The binder covered a largely helical surface of XPO1, the nuclear export receptor, from the nematode class Chromadorea. Phenylalanine, leucine and isoleucine side chains made much of this surface hydrophobic, with polar and charged residues alongside them.

Target sequence: MFRCITVQCLSEIASLSVAQMEQQNALYVNQVKSLFRNSMVQIMNTIDPGVDLSDAYRRGTDADQKFIANLAQFLGTFLKENSQLVEVFGDKTDELDLKNAHEMALQYLLKISMVDDVEVFKICLDYWNWLCAELYREFPFQIDRPIISALPMFVELQEAPRRLLYSNVLSEV

Starting minibinder, 70 residues: PHFKKDIYSLNLMFSLYDVADLYRKQKEKGKLNEKVKKEIKEMLNDLAEKFKEIGDYETAKAIEEFIKKI

Co-folded model of the target and the binder:
């Protein structure tokens, strides 16, 4: 079942153009979320979340090392393309499993970032650099209109919810 | 020492995602010529056979159906 659902989601991702996605946006979003949930369940069932992946890489076979690199590549690529679909804000219980999946994906990337292999590190760094750039673009005070920014009522209008969401994991990077 | 399950099937899923993502990006950039399509179909066919080897016939069939659509 998980594998069948995953392939169905991948087929939708590969097939949709931007124009087609406008009419099927809700289906696309739900399939991306389902792909991510199912993938993270399988990853967590294979790799205990407490595992030291740097040590597993160092002591692992060539197959283990390739797997860890492929995991970093999948997580980095998926999150770069789909972060806004899988980010869960607040403590909403109806998306708790998606929130947990996202937090675990970040924790796996953080652990893989400690791997002593330059090519694996570059994969992880590419994601973290992308994330930092995304959070910079969220900054609410990049205002092209200085008059509006000078009005006291507008100083409180903007927040950085994505910066808050990622603050703990970024302090560890 | 802490990989509790077969990592091969996850590696196949990661590879499938990479190929699907490659196809989508080439299509969005208008670079999906017949040579690129043929190379992507070859990658997908290889993956479908590997899923059959591990007994995941549903995934293999879905890949084969996707190949027919592109």
């Amino acid at each position: 079942m998980f594998r069948c659902i995953t392939v169905q989601c991948l087929s939708e991702i590969a097939s949709l153009s931007v124009a087609q996605m406008e009419q099927q946006n809700a289906l696309y979003v739900n399939q991306v979320k389902s792909l991510f949930r199912n993938s993270m369940v399988q990853i967590m069932n294979t790799i205990d979340p407490g595992v030291d992946l740097s040590d597993a890489y160092r002591r692992g076979t060539d197959a283990d090392q390739k797997f860890i690199a492929n995991l970093a590549q999948f997580l980095g690529t998926f999150l770069k393309e789909n972060s806004q679909l899988v980010e869960v804000f607040g403590d909403k219980t109806d998306e708790l499993d998606l929130k947990n999946a996202h937090e675990m994906a970040l924790q796996y990337l953080l652990k893989i970032s400690m791997v002593d292999d330059v090519e694996v590190f570059k994969i992880c760094l590419d994601y973290w650099n992308w994330l930092c750039a995304e959070l910079y673009r969220e900054f609410p005070f990049q205002i092209d209109r200085p008059i509006i920014s000078a009005l006291p009522m507008f100083v409180e209008l903007q927040e950085a919810p994505r910066r808050l969401l990622y603050s703990n994991v970024l302090s560890e990077v | 020492p802490h990989f509790k399950k077969d990592i091969y099937s996850l590696n196949l899923m990661f590879s499938l995602y990479d190929v699907a993502d490659l196809y989508r990006k080439q299509k969005e950039k208008g670079k999906l010529n017949e040579k690129v399509k043929k190379e992507i179909k070859e990658m997908l066919n290889d993956l479908a056979e590997k899923f059959k080897e591990i007994g995941d016939y549903e995934t293999a069939k879905a890949i084969e159906e996707f190949i027919k659509k592109i």

Every structure and binding outcome described here was predicted by computation rather than measured.

The binder's opening loop lay against target T46, I47 and F67. Its first helix ran across target F67, F74 and L10 toward target E81, while its third helix touched target V7 and A14. Each variant was made from, and compared with, the best design so far, called the working design. All swaps were in the binder.

## Variant 1: positions 14 and 24

F14→V with R24→I greatly reduced predicted binding. Binder F14 had nestled among target I43, F67, N70, L71 and F74, and binder R24 had formed a salt bridge with target E81. The variant could not be placed reliably on the target. Either the smaller side chain or the lost charge could have been responsible.

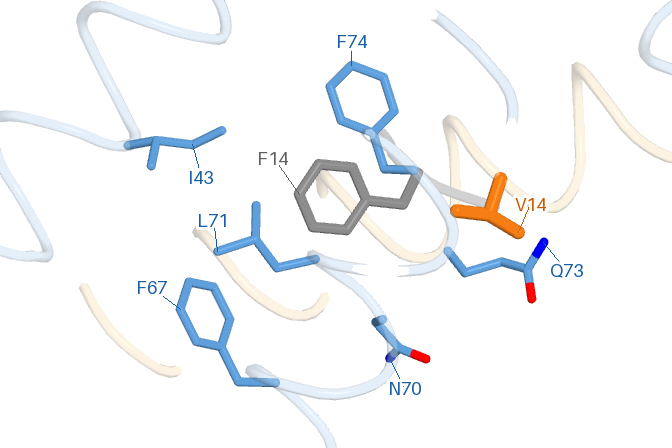
F14→V near target F67, L71 and F74, with the old side chain gray, the new one orange and target residues blue. Only one of the repeated predictions is pictured each time, with dashes for its possible hydrogen bonds; the text counts only contacts that most of the models share.

## Variant 2: position 10

L10→Y was predicted to destabilize the complex severely. The leucine had rested against target Q42, I43, T46 and F67, but with tyrosine no dependable arrangement emerged. A bulky ring with a polar tip probably fitted this site poorly.

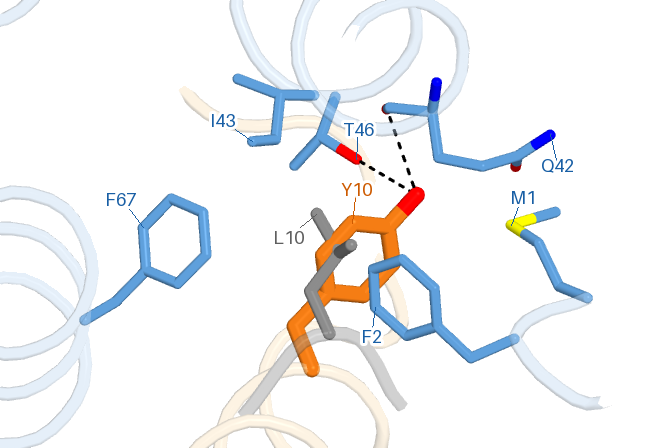
L10→Y beside target Q42, I43, T46 and F67.

## Variant 3: position 14

F14→Q gave a far poorer predicted binder, whose position on the target was uncertain. This single swap showed that position 14 mattered in itself. Glutamine's amide favors water or hydrogen-bond partners, so it was probably a poor substitute for a ring among target I43, F67, L71 and F74.

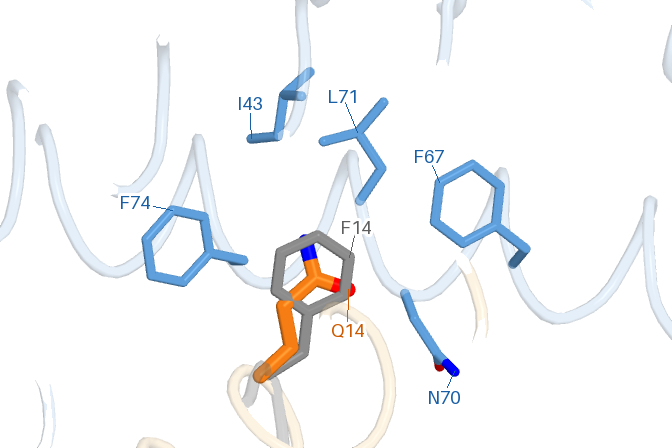
F14→Q, overlaid on the earlier design's pose, among target I43, F67, L71 and F74.

## Variant 4: positions 1 and 11

P1→M with N11→D improved predicted binding, and both swaps entered the working design. Proline had made no consistent contact, whereas methionine reached target V51 and A56. Aspartate kept asparagine's contact with target F67 and hydrogen bond to target N70. Farther away, binder K27 gained hydrogen bonds to the backbone of target A14 and L16. The added nonpolar contact may have helped, but neither swap was tested alone.

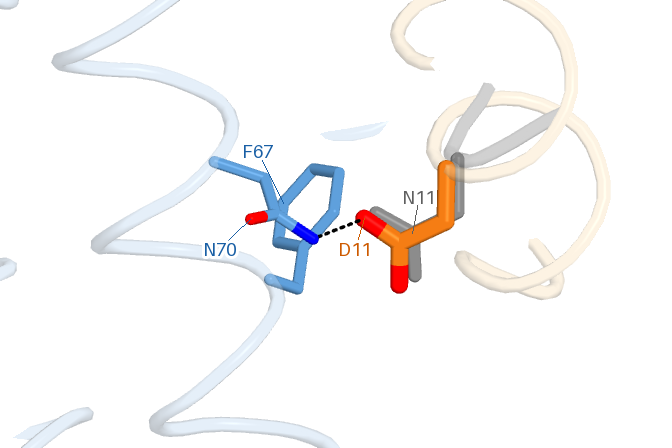
N11→D beside target F67 and N70.

## Variant 5: positions 59 and 69

For T59→Y with K69→Q, the predicted effect was strongly negative. Threonine had only grazed target R3, C4 and V7, while tyrosine pressed against target R3, T6 and V7. Glutamine gave up lysine's hydrogen bond to target S11 and salt bridge with target E12. Either change might have been costly.

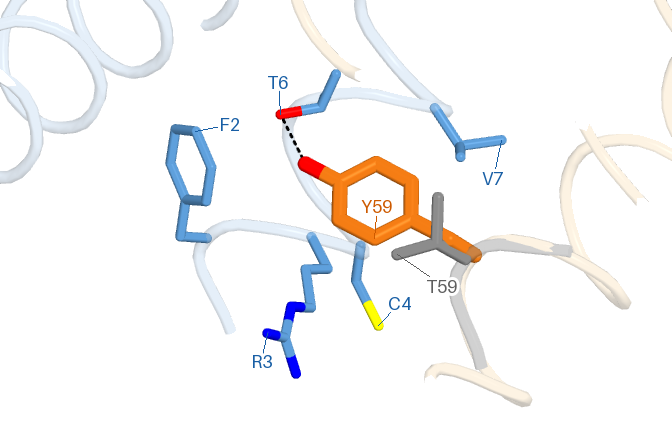
T59→Y near target R3, T6 and V7.

## Variant 6: position 59

T59→Y alone greatly reduced predicted binding, so a large loss did not require the swap at position 69. Tyrosine again made fuller contact with target R3 and V7, but binder M13 lost target T6 and binder L16 lost target V7. The larger ring may have propped the first helix away from the surface.

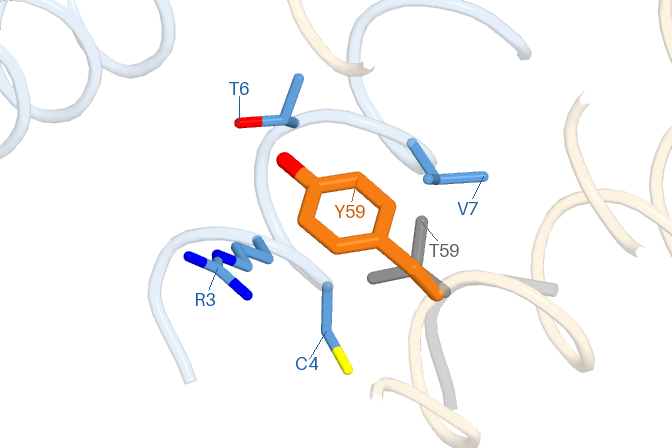
T59→Y beside target R3, C4, T6 and V7.

## Variant 7: position 66

F66→Y was expected to reduce affinity. Phenylalanine had touched target S11 and A14, and tyrosine kept only the latter. The binder's first helix also lost contacts with target R3, T6 and V7, suggesting that accommodating the added hydroxyl disturbed the neighboring fit.

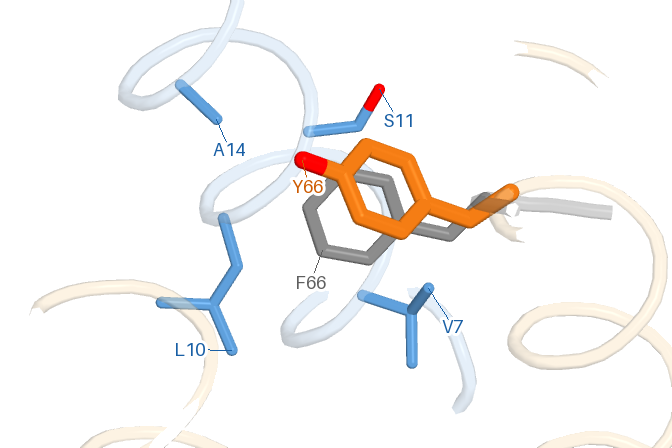
F66→Y near target S11 and A14.

## Variant 8: positions 17 and 20

Y17→G with A20→H produced a much poorer predicted binder. Binder Y17 had spanned target L10, L35, F74 and F78, and binder A20 had sat against target L10. No trustworthy placement was found for the variant. Glycine removes the ring and tends to weaken helices, while histidine may have crowded a site suited to alanine.

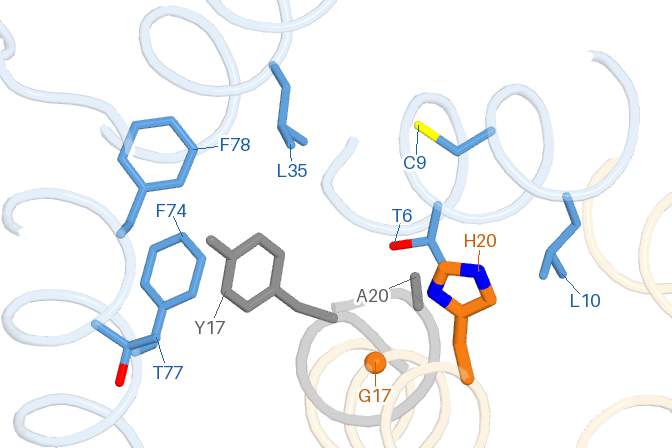
Y17→G and A20→H near target L10, L35, F74 and F78.

## Variant 9: positions 10 and 69

L10→A with K69→E reduced predicted binding. Alanine still touched target F67 but lost leucine's contacts with target I43 and T46. Glutamate preserved the hydrogen bond to target S11 but not the salt bridge with target E12. An underfilled hydrophobic site, the reversed charge, or both could explain the decline.

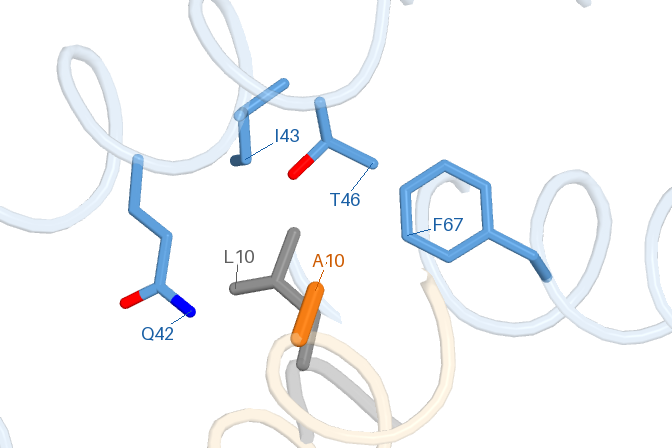
L10→A beside target I43, T46 and F67.

## Variant 10: positions 3 and 17

F3→Y with Y17→K was predicted to destabilize the complex greatly, leaving its geometry unresolved. Binder F3 had lain among target I47, A56, D64, F67 and I68, and binder Y17 against a patch including target F74 and F78. Both swaps brought more polar groups to largely hydrophobic sites, so either was a plausible cause.

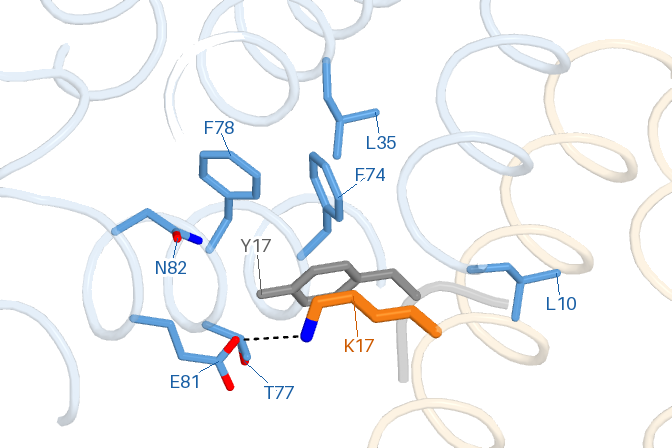
Y17→K near target L10, L35, F74 and F78.

## Variant 11: positions 4 and 14

K4→I with F14→Y had a strongly negative predicted effect, and no reliable complex emerged. Binder K4 had hydrogen-bonded to target T46 backbone to backbone, which isoleucine could in principle also do. Suspicion therefore fell on the new hydroxyl near target L71 and F74, although the pairing left this unproven.

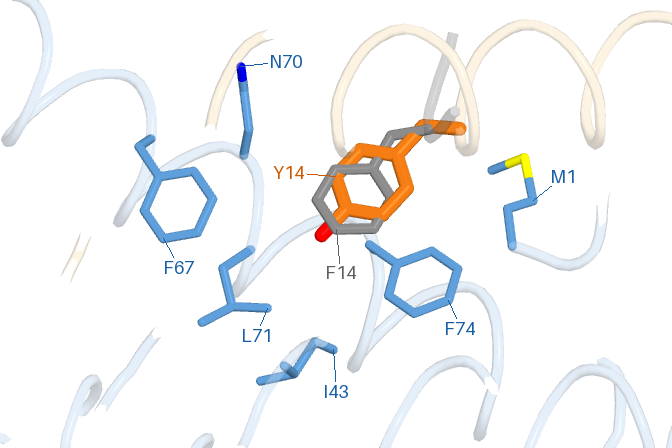
F14→Y among target I43, F67, L71 and F74.

## Variant 12: positions 11 and 62

With D11→E and A62→K, predicted binding was reduced. Glutamate kept aspartate's contacts with target F67 and N70 and added a hydrogen bond to the former's backbone. Lysine touched target V7, as alanine had. These local contacts did not explain the decline, though binder K27 lost its hydrogen bonds to target A14 and L16.

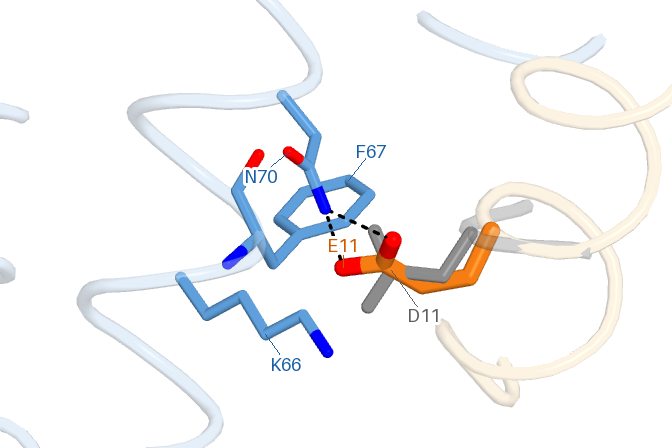
D11→E beside target K66, F67 and N70.

## Variant 13: position 11

D11→L was expected to reduce affinity sharply. Leucine's side chain could not replace aspartate's hydrogen bond to target N70, and the binder had no well-defined placement. Despite adjoining target F67, this position appeared to need a short polar group.

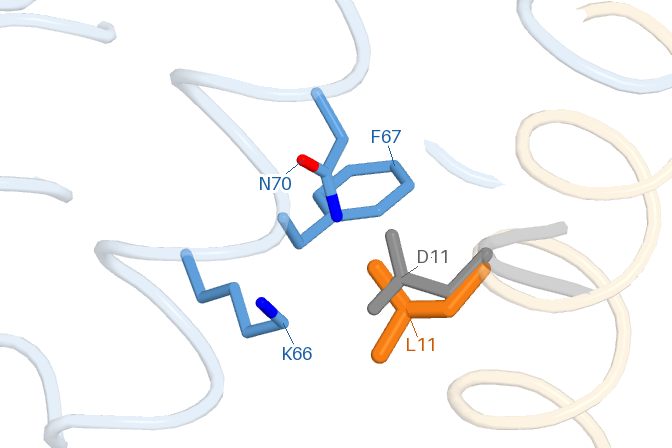
D11→L, overlaid on the earlier design's pose, near target K66, F67 and N70.

## Variant 14: positions 13 and 57

M13→F with Y57→E yielded a better predicted binder, which became the working design. Methionine had touched target T6, whereas phenylalanine reached target F2, L35, S39 and F74. Position 57 made no lasting contact before or after. The ring's broader hydrophobic contact may have outweighed the loss of polar links elsewhere, including the salt bridge from binder D56 to target R3, but an indirect contribution from Y57→E could not be excluded.

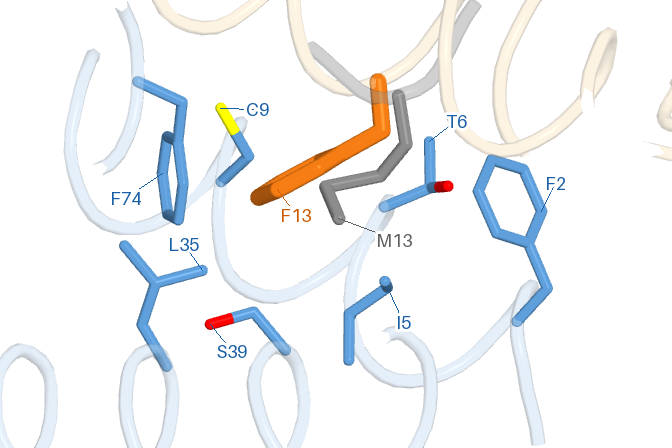
M13→F among target F2, T6, L35, S39 and F74.

## Variant 15: position 10

L10→H greatly reduced predicted binding. Leucine had contacted target F2, Q42, I43, T46 and F67, while the histidine variant could not be positioned with confidence. As with tyrosine, a rigid, partly polar ring seemed ill suited to the space that leucine filled.

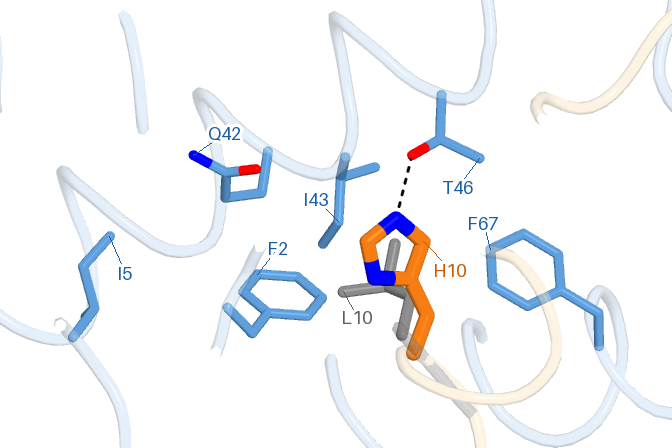
L10→H near target F2, I43, T46 and F67.

## Variant 16: position 21

D21→R was predicted to stabilize the complex and was carried into the working design. Aspartate had touched target T77. Arginine kept that contact and formed a salt bridge with target E81, while binder R24 lost contact with that glutamate and hydrogen-bonded to the backbone of target I13. A long, positive side chain probably complemented this acidic spot better than a short, negative one.

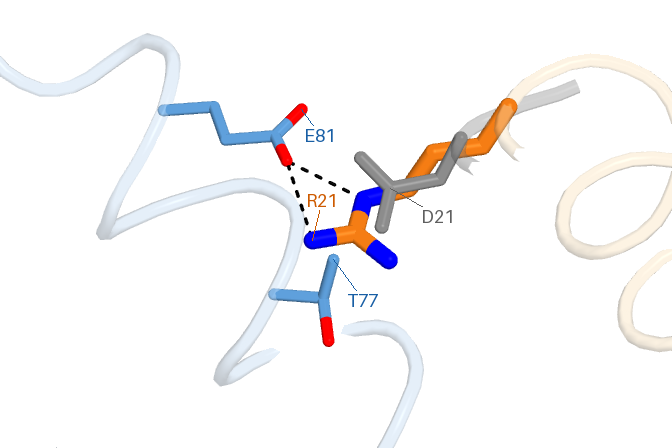
D21→R beside target T77 and E81.

## Variant 17: positions 11 and 17

D11→Y with Y17→F had a large negative predicted effect. The new tyrosine touched target K66 and N70 without aspartate's hydrogen bond. Phenylalanine retained target F74 and F78 but exchanged target L10 for T77. The binder shifted, and its opening loop lost links to target T46, I47 and D48. Harm at position 11 would agree with D11→L, though the missing hydroxyl at position 17 may also have mattered.

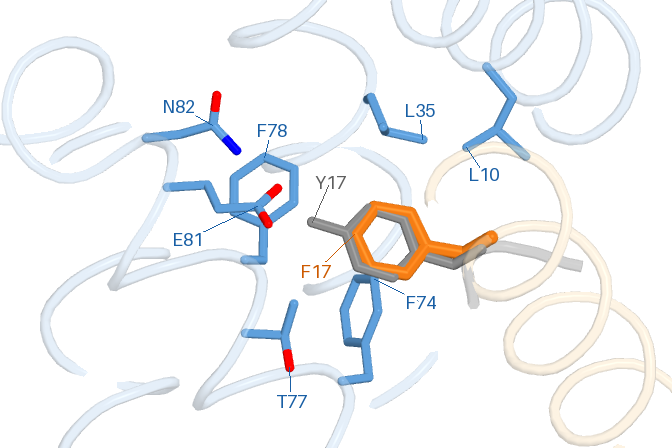
Y17→F near target L10, F74, T77 and F78.

## The design and its target

Variant 16 was the best overall and a far better predicted binder than the starting design. It carried P1→M, N11→D, M13→F, D21→R and Y57→E, although binder M1 and E57 made no consistent target contact in its modelled complex.

Final sequence: MHFKKDIYSLDLFFSLYDVARLYRKQKEKGKLNEKVKKEIKEMLNDLAEKFKEIGDEETAKAIEEFIKKI

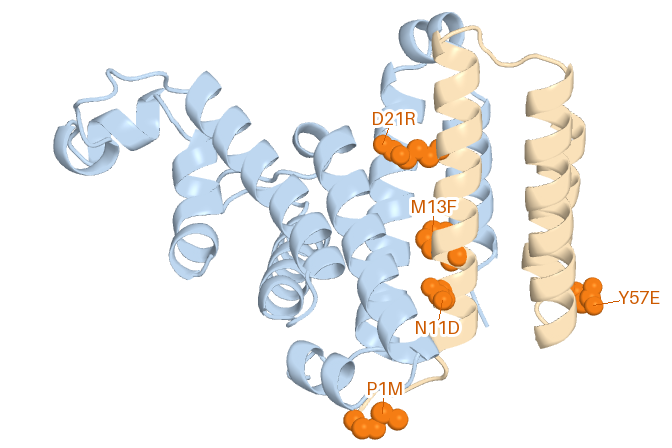
The whole final complex, with the target pale blue, the binder pale orange and side chains that differ from the start as orange spheres.

The predictions favored a hydrophobic face on the binder's first helix: leucine at 10 and phenylalanine at 14 against target I43 and F67 and, on the evidence of paired swaps, phenylalanine at 13 and tyrosine at 17 around target F74. Beside this core, they favored a short hydrogen-bonding side chain at 11 for target N70 and arginine at 21 for target E81. Binder F3, A20 and F66 supplied further nonpolar contact.

They disfavored polar rings at binder positions 10 and 66, glutamine at 14, leucine at 11 and a bulky tyrosine at 59. Paired swaps also cautioned against shrinking the side chains at 10, 14 or 17. Overall, the predictions favored preserving the shape of the hydrophobic core and matching the target's polar groups at its edges.